# Mutating a minibinder against a Hydrocarboniphaga thioredoxin domain

The site on the thioredoxin domain-containing protein from Hydrocarboniphaga poses a mixed chemical problem. Its loops and helices place tryptophan, proline and methionine near acidic and basic side chains, so a binder must cover nonpolar surface while compensating polar groups for the water they lose.

Target sequence: MALAAMSASAHAVSVGEPAPQLEAQDQSGAWQRLDSFKGKVVYIDFWASWCAPCRRSMPALDRLRTQWSNDLIVVGVNVDSEKPDALAFLKKTPVKFPIVFDPEGSWASRFDAPGMPTGYLIDRDGIVRHVNVGYQPSELSELEDLIKKAVEGRS

Starting minibinder, 92 residues: QARRRATVRYSAEARGERYEGELEVTRRGRRFRARQVDEPRTRSARAADNPRNEVVLFFQPPGADDDVILALRLRVDADDFTLLEVTLASAQ

Backbone model:
Amino acid sequence: MALAAMSASAHAVSVGEPAPQLEAQDQSGAWQRLDSFKGKVVYIDFWASWCAPCRRSMPALDRLRTQWSNDLIVVGVNVDSEKPDALAFLKKTPVKFPIVFDPEGSWASRFDAPGMPTGYLIDRDGIVRHVNVGYQPSELSELEDLIKKAVEGRS
Amino acid sequence: QARRRATVRYSAEARGERYEGELEVTRRGRRFRARQVDEPRTRSARAADNPRNEVVLFFQPPGADDDVILALRLRVDADDFTLLEVTLASAQ
Repeated sequence: MALAAMSASAHAVSVGEPAPQLEAQDQSGAWQRLDSFKGKVVYIDFWASWCAPCRRSMPALDRLRTQWSNDLIVVGVNVDSEKPDALAFLKKTPVKFPIVFDPEGSWASRFDAPGMPTGYLIDRDGIVRHVNVGYQPSELSELEDLIKKAVEGRS
Repeated sequence: QARRRATVRYSAEARGERYEGELEVTRRGRRFRARQVDEPRTRSARAADNPRNEVVLFFQPPGADDDVILALRLRVDADDFTLLEVTLASAQ
């Protein structure tokens, strides 16, 4: 019975669909629940400690979180198999947004992230509005515009 | 009994470059880890469980540009890991 939810078919999350509802503990041990973020724009970033584009995107995401601090929540989902590798990265590259650890792939499976890194922009109603696969600094201004649009409530 | 360790050979082409080698894949419960044979540091990430006993592992091949990341799709059988597909997992 409990395994039925874990055995639910993984299905790549598409723009226009509700984000999967998940909960996990962050780096402080606090529970993070995606459904508790309704009313806020959410950016979910799947990352690994060894992924160079991921290491470049993390400080940029933290600046966006600060810029939109009243309206935007950023959550980093770490997919390292070994948590100490993720913790070593975070010590060298601190961010102020929550990091959830997903070594068994529970979050990654429900989103079926197509690449590394992958980011999901989720509007105030919990609907996915954009999926970023990969990271290039030249695309940061487009992401900022998408965040602004989502924050202003234009769906 | 589910297999806990195997070597998987891969060959893939991405952005005009050929990448090939052997990955040592280990399984501990629901956790999977891939490590390139003869590479001192592991350059892989855990990916999601898929239906039909499939797992996807992300990894960065040795010698590649740092934004070249491949996805290795495996079917997990009781006695072996079967390579199904290797694709570019970094967009661009």

Every structure and every effect on binding described here is predicted by computation, not measured. In each trial, a script applies mutations to the baseline, the best design so far. Target residues are labelled as such, and all others belong to the binder.

## Trial 1: A12→V, D49→E and D66→E

With A12→V, D49→E and D66→E, the design is predicted to bind better and becomes the baseline. Loop residue 66 still rests against target A52 but now also forms a salt bridge with target R55, plausibly because glutamate reaches farther than aspartate. Position 12, in strand 1, stays off the target, and loop position 49 still only grazes target S109. Elsewhere, R52 pairs with target D112, and R31 leaves target P103 to replace R30 as the partner of target E104. No single mutation can be credited.

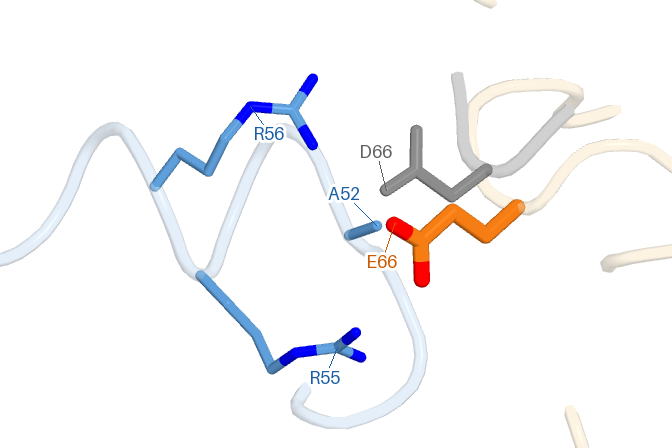
D66→E, with the old side chain in gray, the new one in orange, and target A52, R55 and R56 in blue. In every panel, a dashed line is a polar contact in that particular model; only those that persist from model to model count as bonds in the text.

## Trial 2: T42→H and E66→L

T42→H and E66→L are predicted to destabilize the complex greatly, and are discarded. Leucine keeps the contact with target A52 but cannot pair with target R55, and Q60 comes away from target W50. Since loop position 42 makes no lasting contact in either form, the lost charge is the likelier cause.

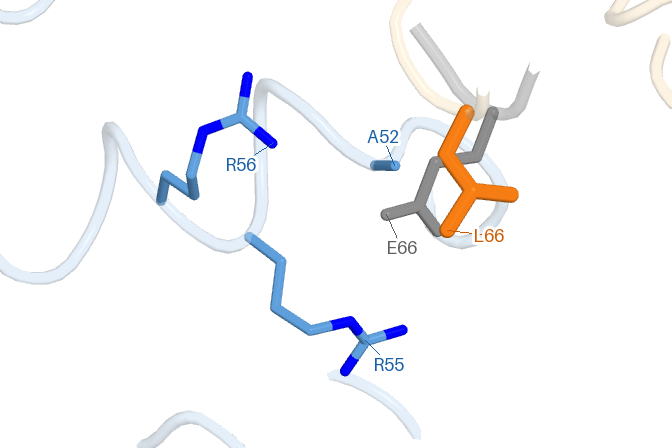
E66→L beside target A52, R55 and R56.

## Trial 3: R52→Y and F59→W

The variant carrying R52→Y and F59→W is far less likely to bind, by the model. In the baseline, loop residue R52 pairs with target D112, while F59 in strand 4 only brushes target W50. The variant cannot be placed reliably, so its contacts are unknown. Removing the positive charge could be responsible, as could crowding by the larger ring at 59.

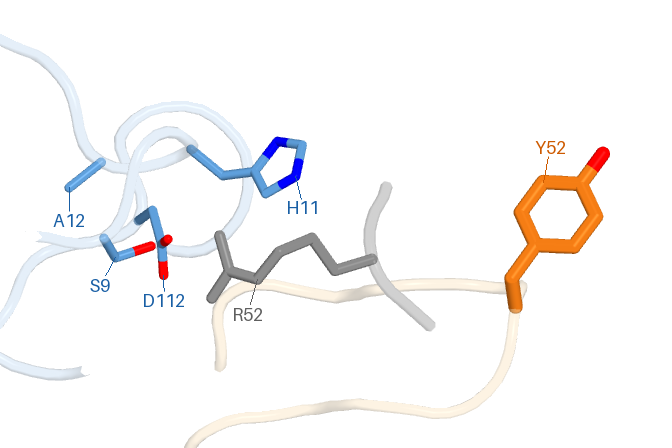
R52→Y superimposed on the baseline pose, near target S9, H11, A12 and D112.

## Trial 4: R35→T and I69→F

Combining R35→T with I69→F gives a design predicted to bind far worse. R35, in strand 3, has no regular partner on the target, whereas loop residue I69 nestles against target W50, C51 and M116. A rigid aromatic ring may fit that space less well than isoleucine, although the variant yields no dependable structure in which to check.

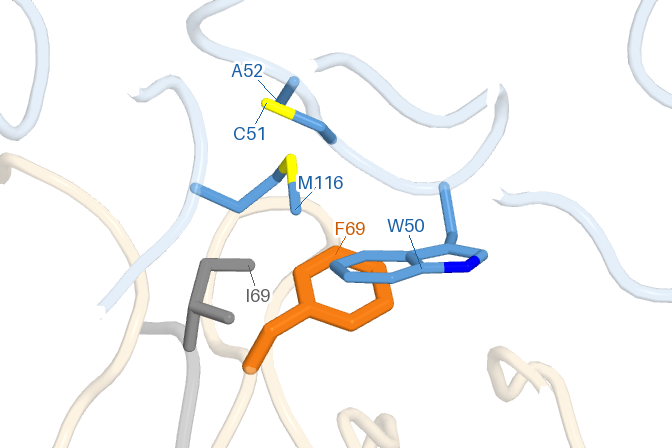
I69→F among target W50, C51, A52 and M116.

## Trial 5: Q36→I and L84→E

Q36→I and L84→E are predicted to stabilize the complex, and both are carried forward. Neither position, in strands 3 and 6 respectively, touches the target consistently before or after. Elsewhere, E66 gains a salt bridge with target R56, and A91 loses contact with target G134. The contacts do not explain how these mutations help.

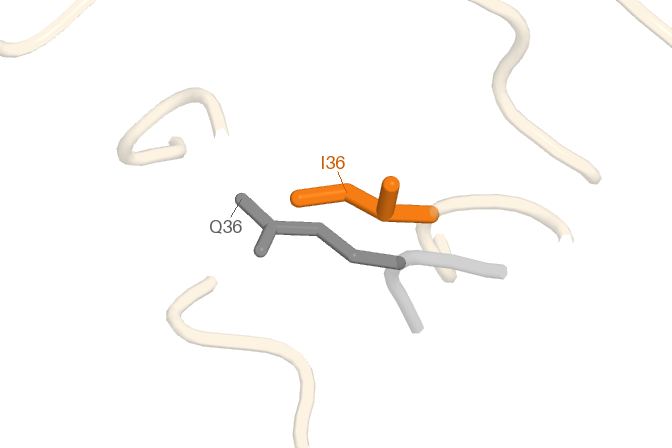
Q36→I, with no target residue near enough to be drawn.

## Trial 6: R46→A, R52→W and Q60→W

By the model, R46→A, R52→W and Q60→W make the design much less likely to bind. All three loop residues engage the target in the baseline. R46 touches target S81 and pairs with target E104, R52 touches target A10 and pairs with target D112, and Q60 leans on target W50. The replacements remove charges and redistribute bulk, but their positions in the complex are too uncertain to single out a cause.

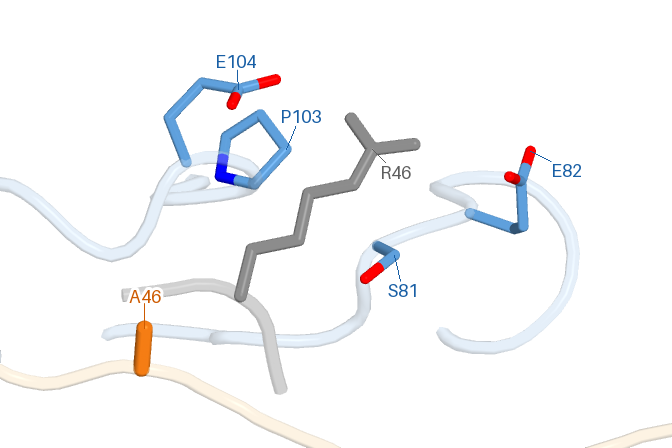
R46→A superimposed on the baseline pose, near target S81, E82, P103 and E104.

## Trial 7: F58→M and D67→Y

F58→M with D67→Y is predicted to destabilize the complex severely. In the baseline, F58 in strand 4 covers target P114, G115 and M116, and loop residue D67 forms a salt bridge with target R56. No trustworthy arrangement emerges for the variant. Flexible methionine may be a poor substitute for a flat ring, and tyrosine lacks aspartate's charge.

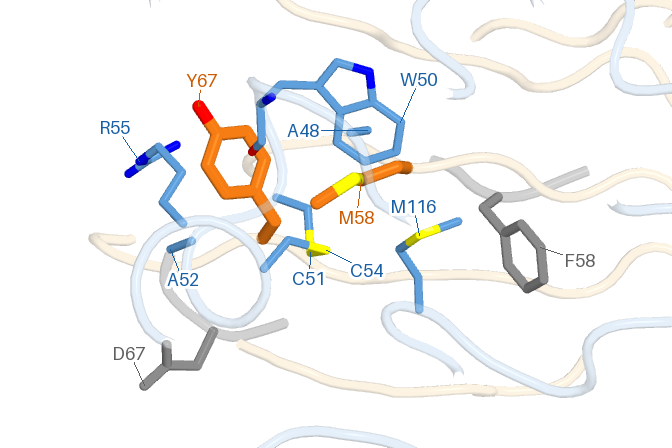
F58→M and D67→Y superimposed on the baseline pose, near target residues including W50, C51, R55 and M116.

## Trial 8: A48→S and F59→M

After A48→S and F59→M, the design is predicted to bind much worse. Loop residue A48 makes a backbone hydrogen bond to target S109, and F59 has only glancing contact with target W50. Serine could in principle keep that bond, yet the variant's placement is unresolved. The contacts offer no clear reason for so large a loss.

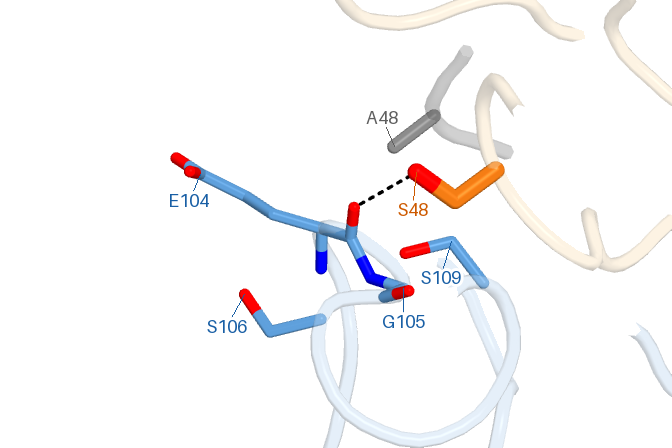
A48→S beside target E104, G105, S106 and S109.

## Trial 9: S44→G, A45→F and E66→T

The loop mutations S44→G, A45→F and E66→T leave the design far less likely to bind, by the model. Where S44 skims target W50 and S81, glycine makes a backbone hydrogen bond to the latter, and residue 45 shifts from target V79 to target W50. Threonine at 66 gives up the salt bridges with target R55 and R56. A48 also loses its bond to target S109, and Q60 its contact with target W50. As in trial 2, the missing acid probably contributes.

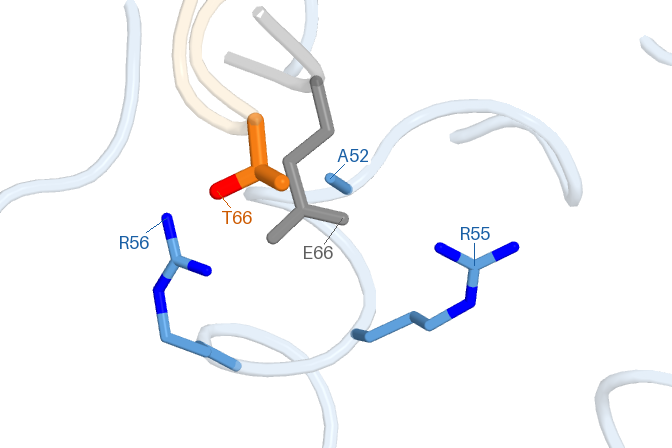
E66→T beside target A52, R55 and R56.

## Trial 10: S44→D, E66→I and D67→Y

A design with S44→D, E66→I and D67→Y is predicted to bind worse, so the baseline stands. The binder sits differently on the target. Y67 lies against target W50, C51 and M116, hydrogen bonding to the backbone of target W50 and, through its own backbone, to that of target M116. D44 has no stable contact, and I66 only brushes target M116, V133 and G134. The tyrosine's new contacts apparently do not repay the lost salt bridges with target R55 and R56.

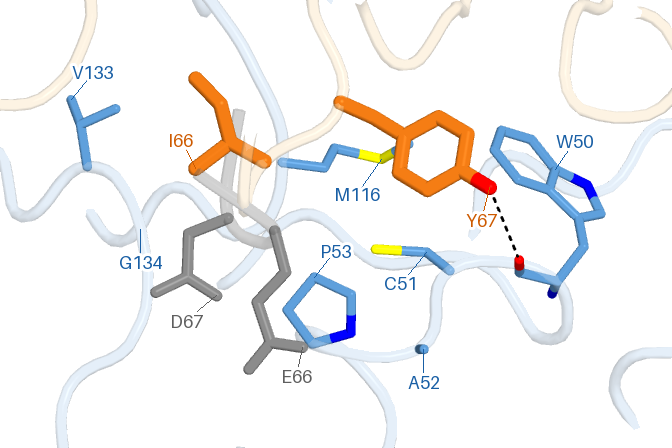
D67→Y and E66→I, with the old binder superimposed on the new pose, near target residues including W50, C51, M116 and V133.

## Trial 11: S44→A and R52→T

S44→A and R52→T are predicted to destabilize the complex strongly. A44 gains a backbone hydrogen bond to target W50, which F58 now also touches, but T52 keeps neither of arginine's contacts with target A10 and D112. R31 no longer rests on target E104, R46 leaves target S81, and A48 loses its bond to target S109. The charge at 52 may therefore help hold the surrounding loop in place.

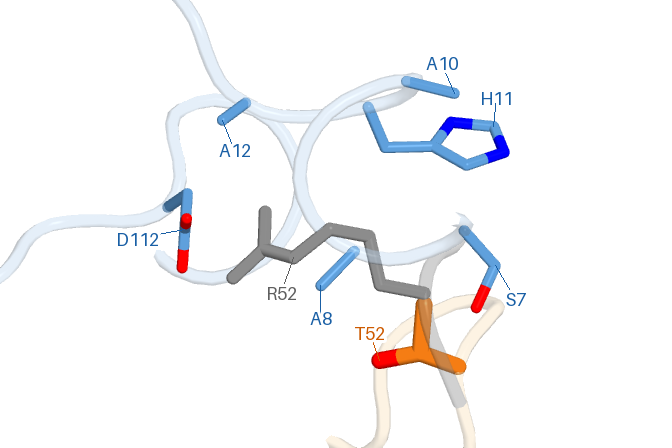
R52→T near target residues including A10, H11 and D112.

## Trial 12: S44→V, R52→I and S90→L

With S44→V, R52→I and S90→L, the design is much less likely to bind, by the model. Isoleucine cannot supply the salt bridge to target D112. Loop residue S90 lightly touches target P53, M116, G134 and Y135, so leucine might crowd them, as valine at 44 might crowd target W50. These remain inferences, because the model settles on no reliable pose.

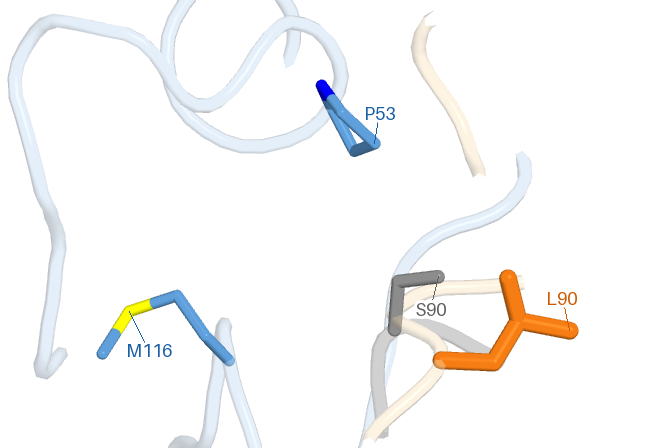
S90→L beside target P53 and M116.

## Trial 13: A48→L and F58→T

The pair A48→L and F58→T gives a design predicted to bind far worse. Leucine adds bulk where the binder's backbone meets target S109, and threonine offers much less nonpolar surface than phenylalanine to target P114, G115 and M116. Either could explain why the variant has no well-defined position on the target.

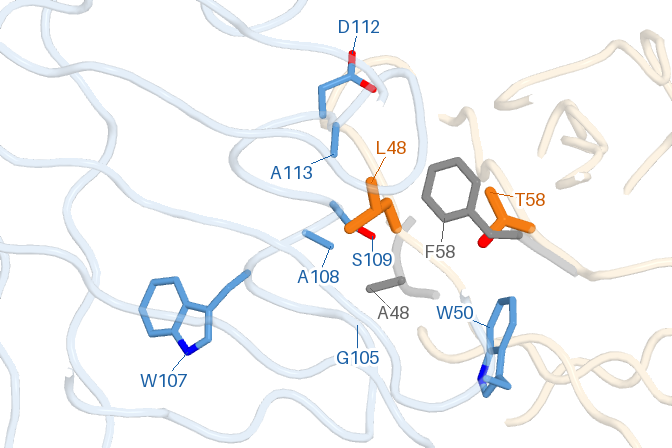
A48→L and F58→T superimposed on the baseline pose, near target residues including W50, S109, D112 and A113.

## Trial 14: R46→P and R52→K

R46→P and R52→K make the design more likely to bind, by the model, and both enter the baseline. Lysine loses the contact with target A10, which P51 takes up, but preserves the salt bridge with target D112. It is the only replacement tried at 52 that keeps the positive charge, which suggests that charge matters more than arginine's shape.

Proline gives up the salt bridge with target E104 yet fits against target S81, P103 and E104, and may stiffen the loop. R33 gains a salt bridge with target E82, while E66 loses the one with target R56. The two mutations' contributions cannot be separated.

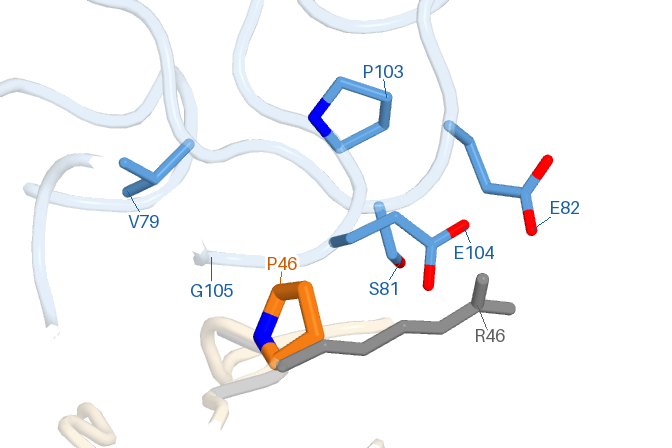
R46→P near target residues including S81, P103 and E104.

## Trial 15: D67→M and A91→S

D67→M and A91→S are predicted to destabilize the complex greatly. Methionine trades the salt bridge with target R56 for nonpolar contact with target A52 and P53. Loop residue 91, which sat against target Q136, now only grazes it and target V133 and G134. The lost charge pair is a plausible cause, although the looser contact at 91 may contribute.

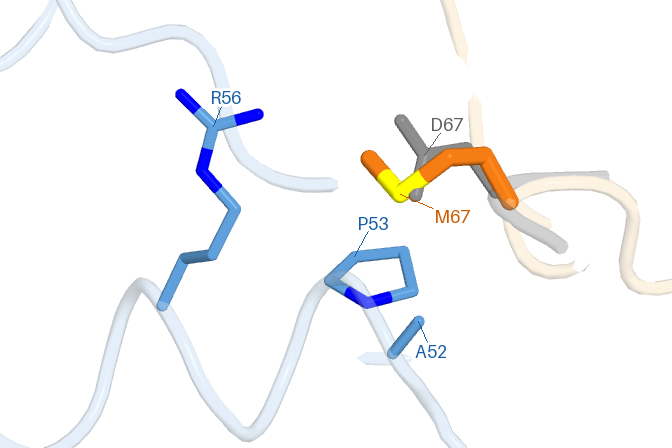
D67→M beside target A52, P53 and R56.

## Trial 16: R43→M and F58→H

The variant with R43→M and F58→H is predicted to bind much worse. Loop residue R43 scarcely reaches target W50, so suspicion falls on position 58, although the variant cannot be positioned with confidence. Histidine's smaller, more polar ring may cover target P114, G115 and M116 poorly.

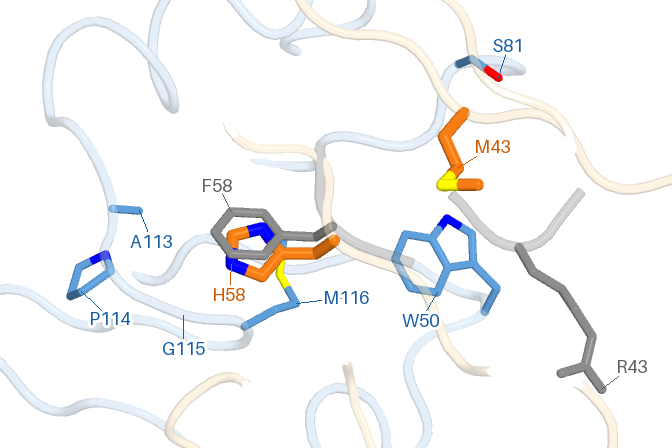
F58→H and R43→M superimposed on the baseline pose, near target residues including W50, P114, G115 and M116.

## The resulting design and what the target favors

The best design comes from trial 14 and is predicted to bind far better than the start, with a confidently modelled interface. It carries A12→V, Q36→I, R46→P, D49→E, R52→K, D66→E and L84→E.

Final sequence: QARRRATVRYSVEARGERYEGELEVTRRGRRFRARIVDEPRTRSAPAAENPKNEVVLFFQPPGADEDVILALRLRVDADDFTLEEVTLASAQ

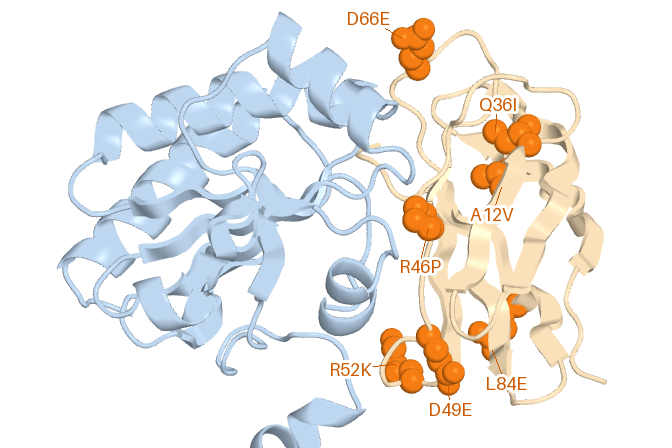
The final complex, with the target in pale blue, the binder in pale orange, and side chains that differ from the start as orange spheres.

The predictions favor a closely fitted nonpolar centre. Phenylalanine at 58 covers target P114, G115 and M116, and isoleucine at 69 meets target W50, C51 and M116, with Q60 also against target W50. Alanine at 45 and proline at 46 suit the surface around target V79 and P103. The small residues S44, A48 and A89 make backbone hydrogen bonds to target W50, S109 and M116, respectively.

Around this centre, the predictions favor complementary charges: glutamate at 66 for target R55, aspartate at 67 for target R56, and lysine or arginine at 52 for target D112. R31 and R33 likewise pair with target E104 and E82.

Because every trial combines mutations, each preference is an inference. The most consistent patterns argue against neutralizing positions 52, 66 or 67 and against replacing F58, with weaker evidence against changing S44, A48, F59 or I69. In these predictions, new nonpolar contact does not make up for losing the acids that face the target's arginines.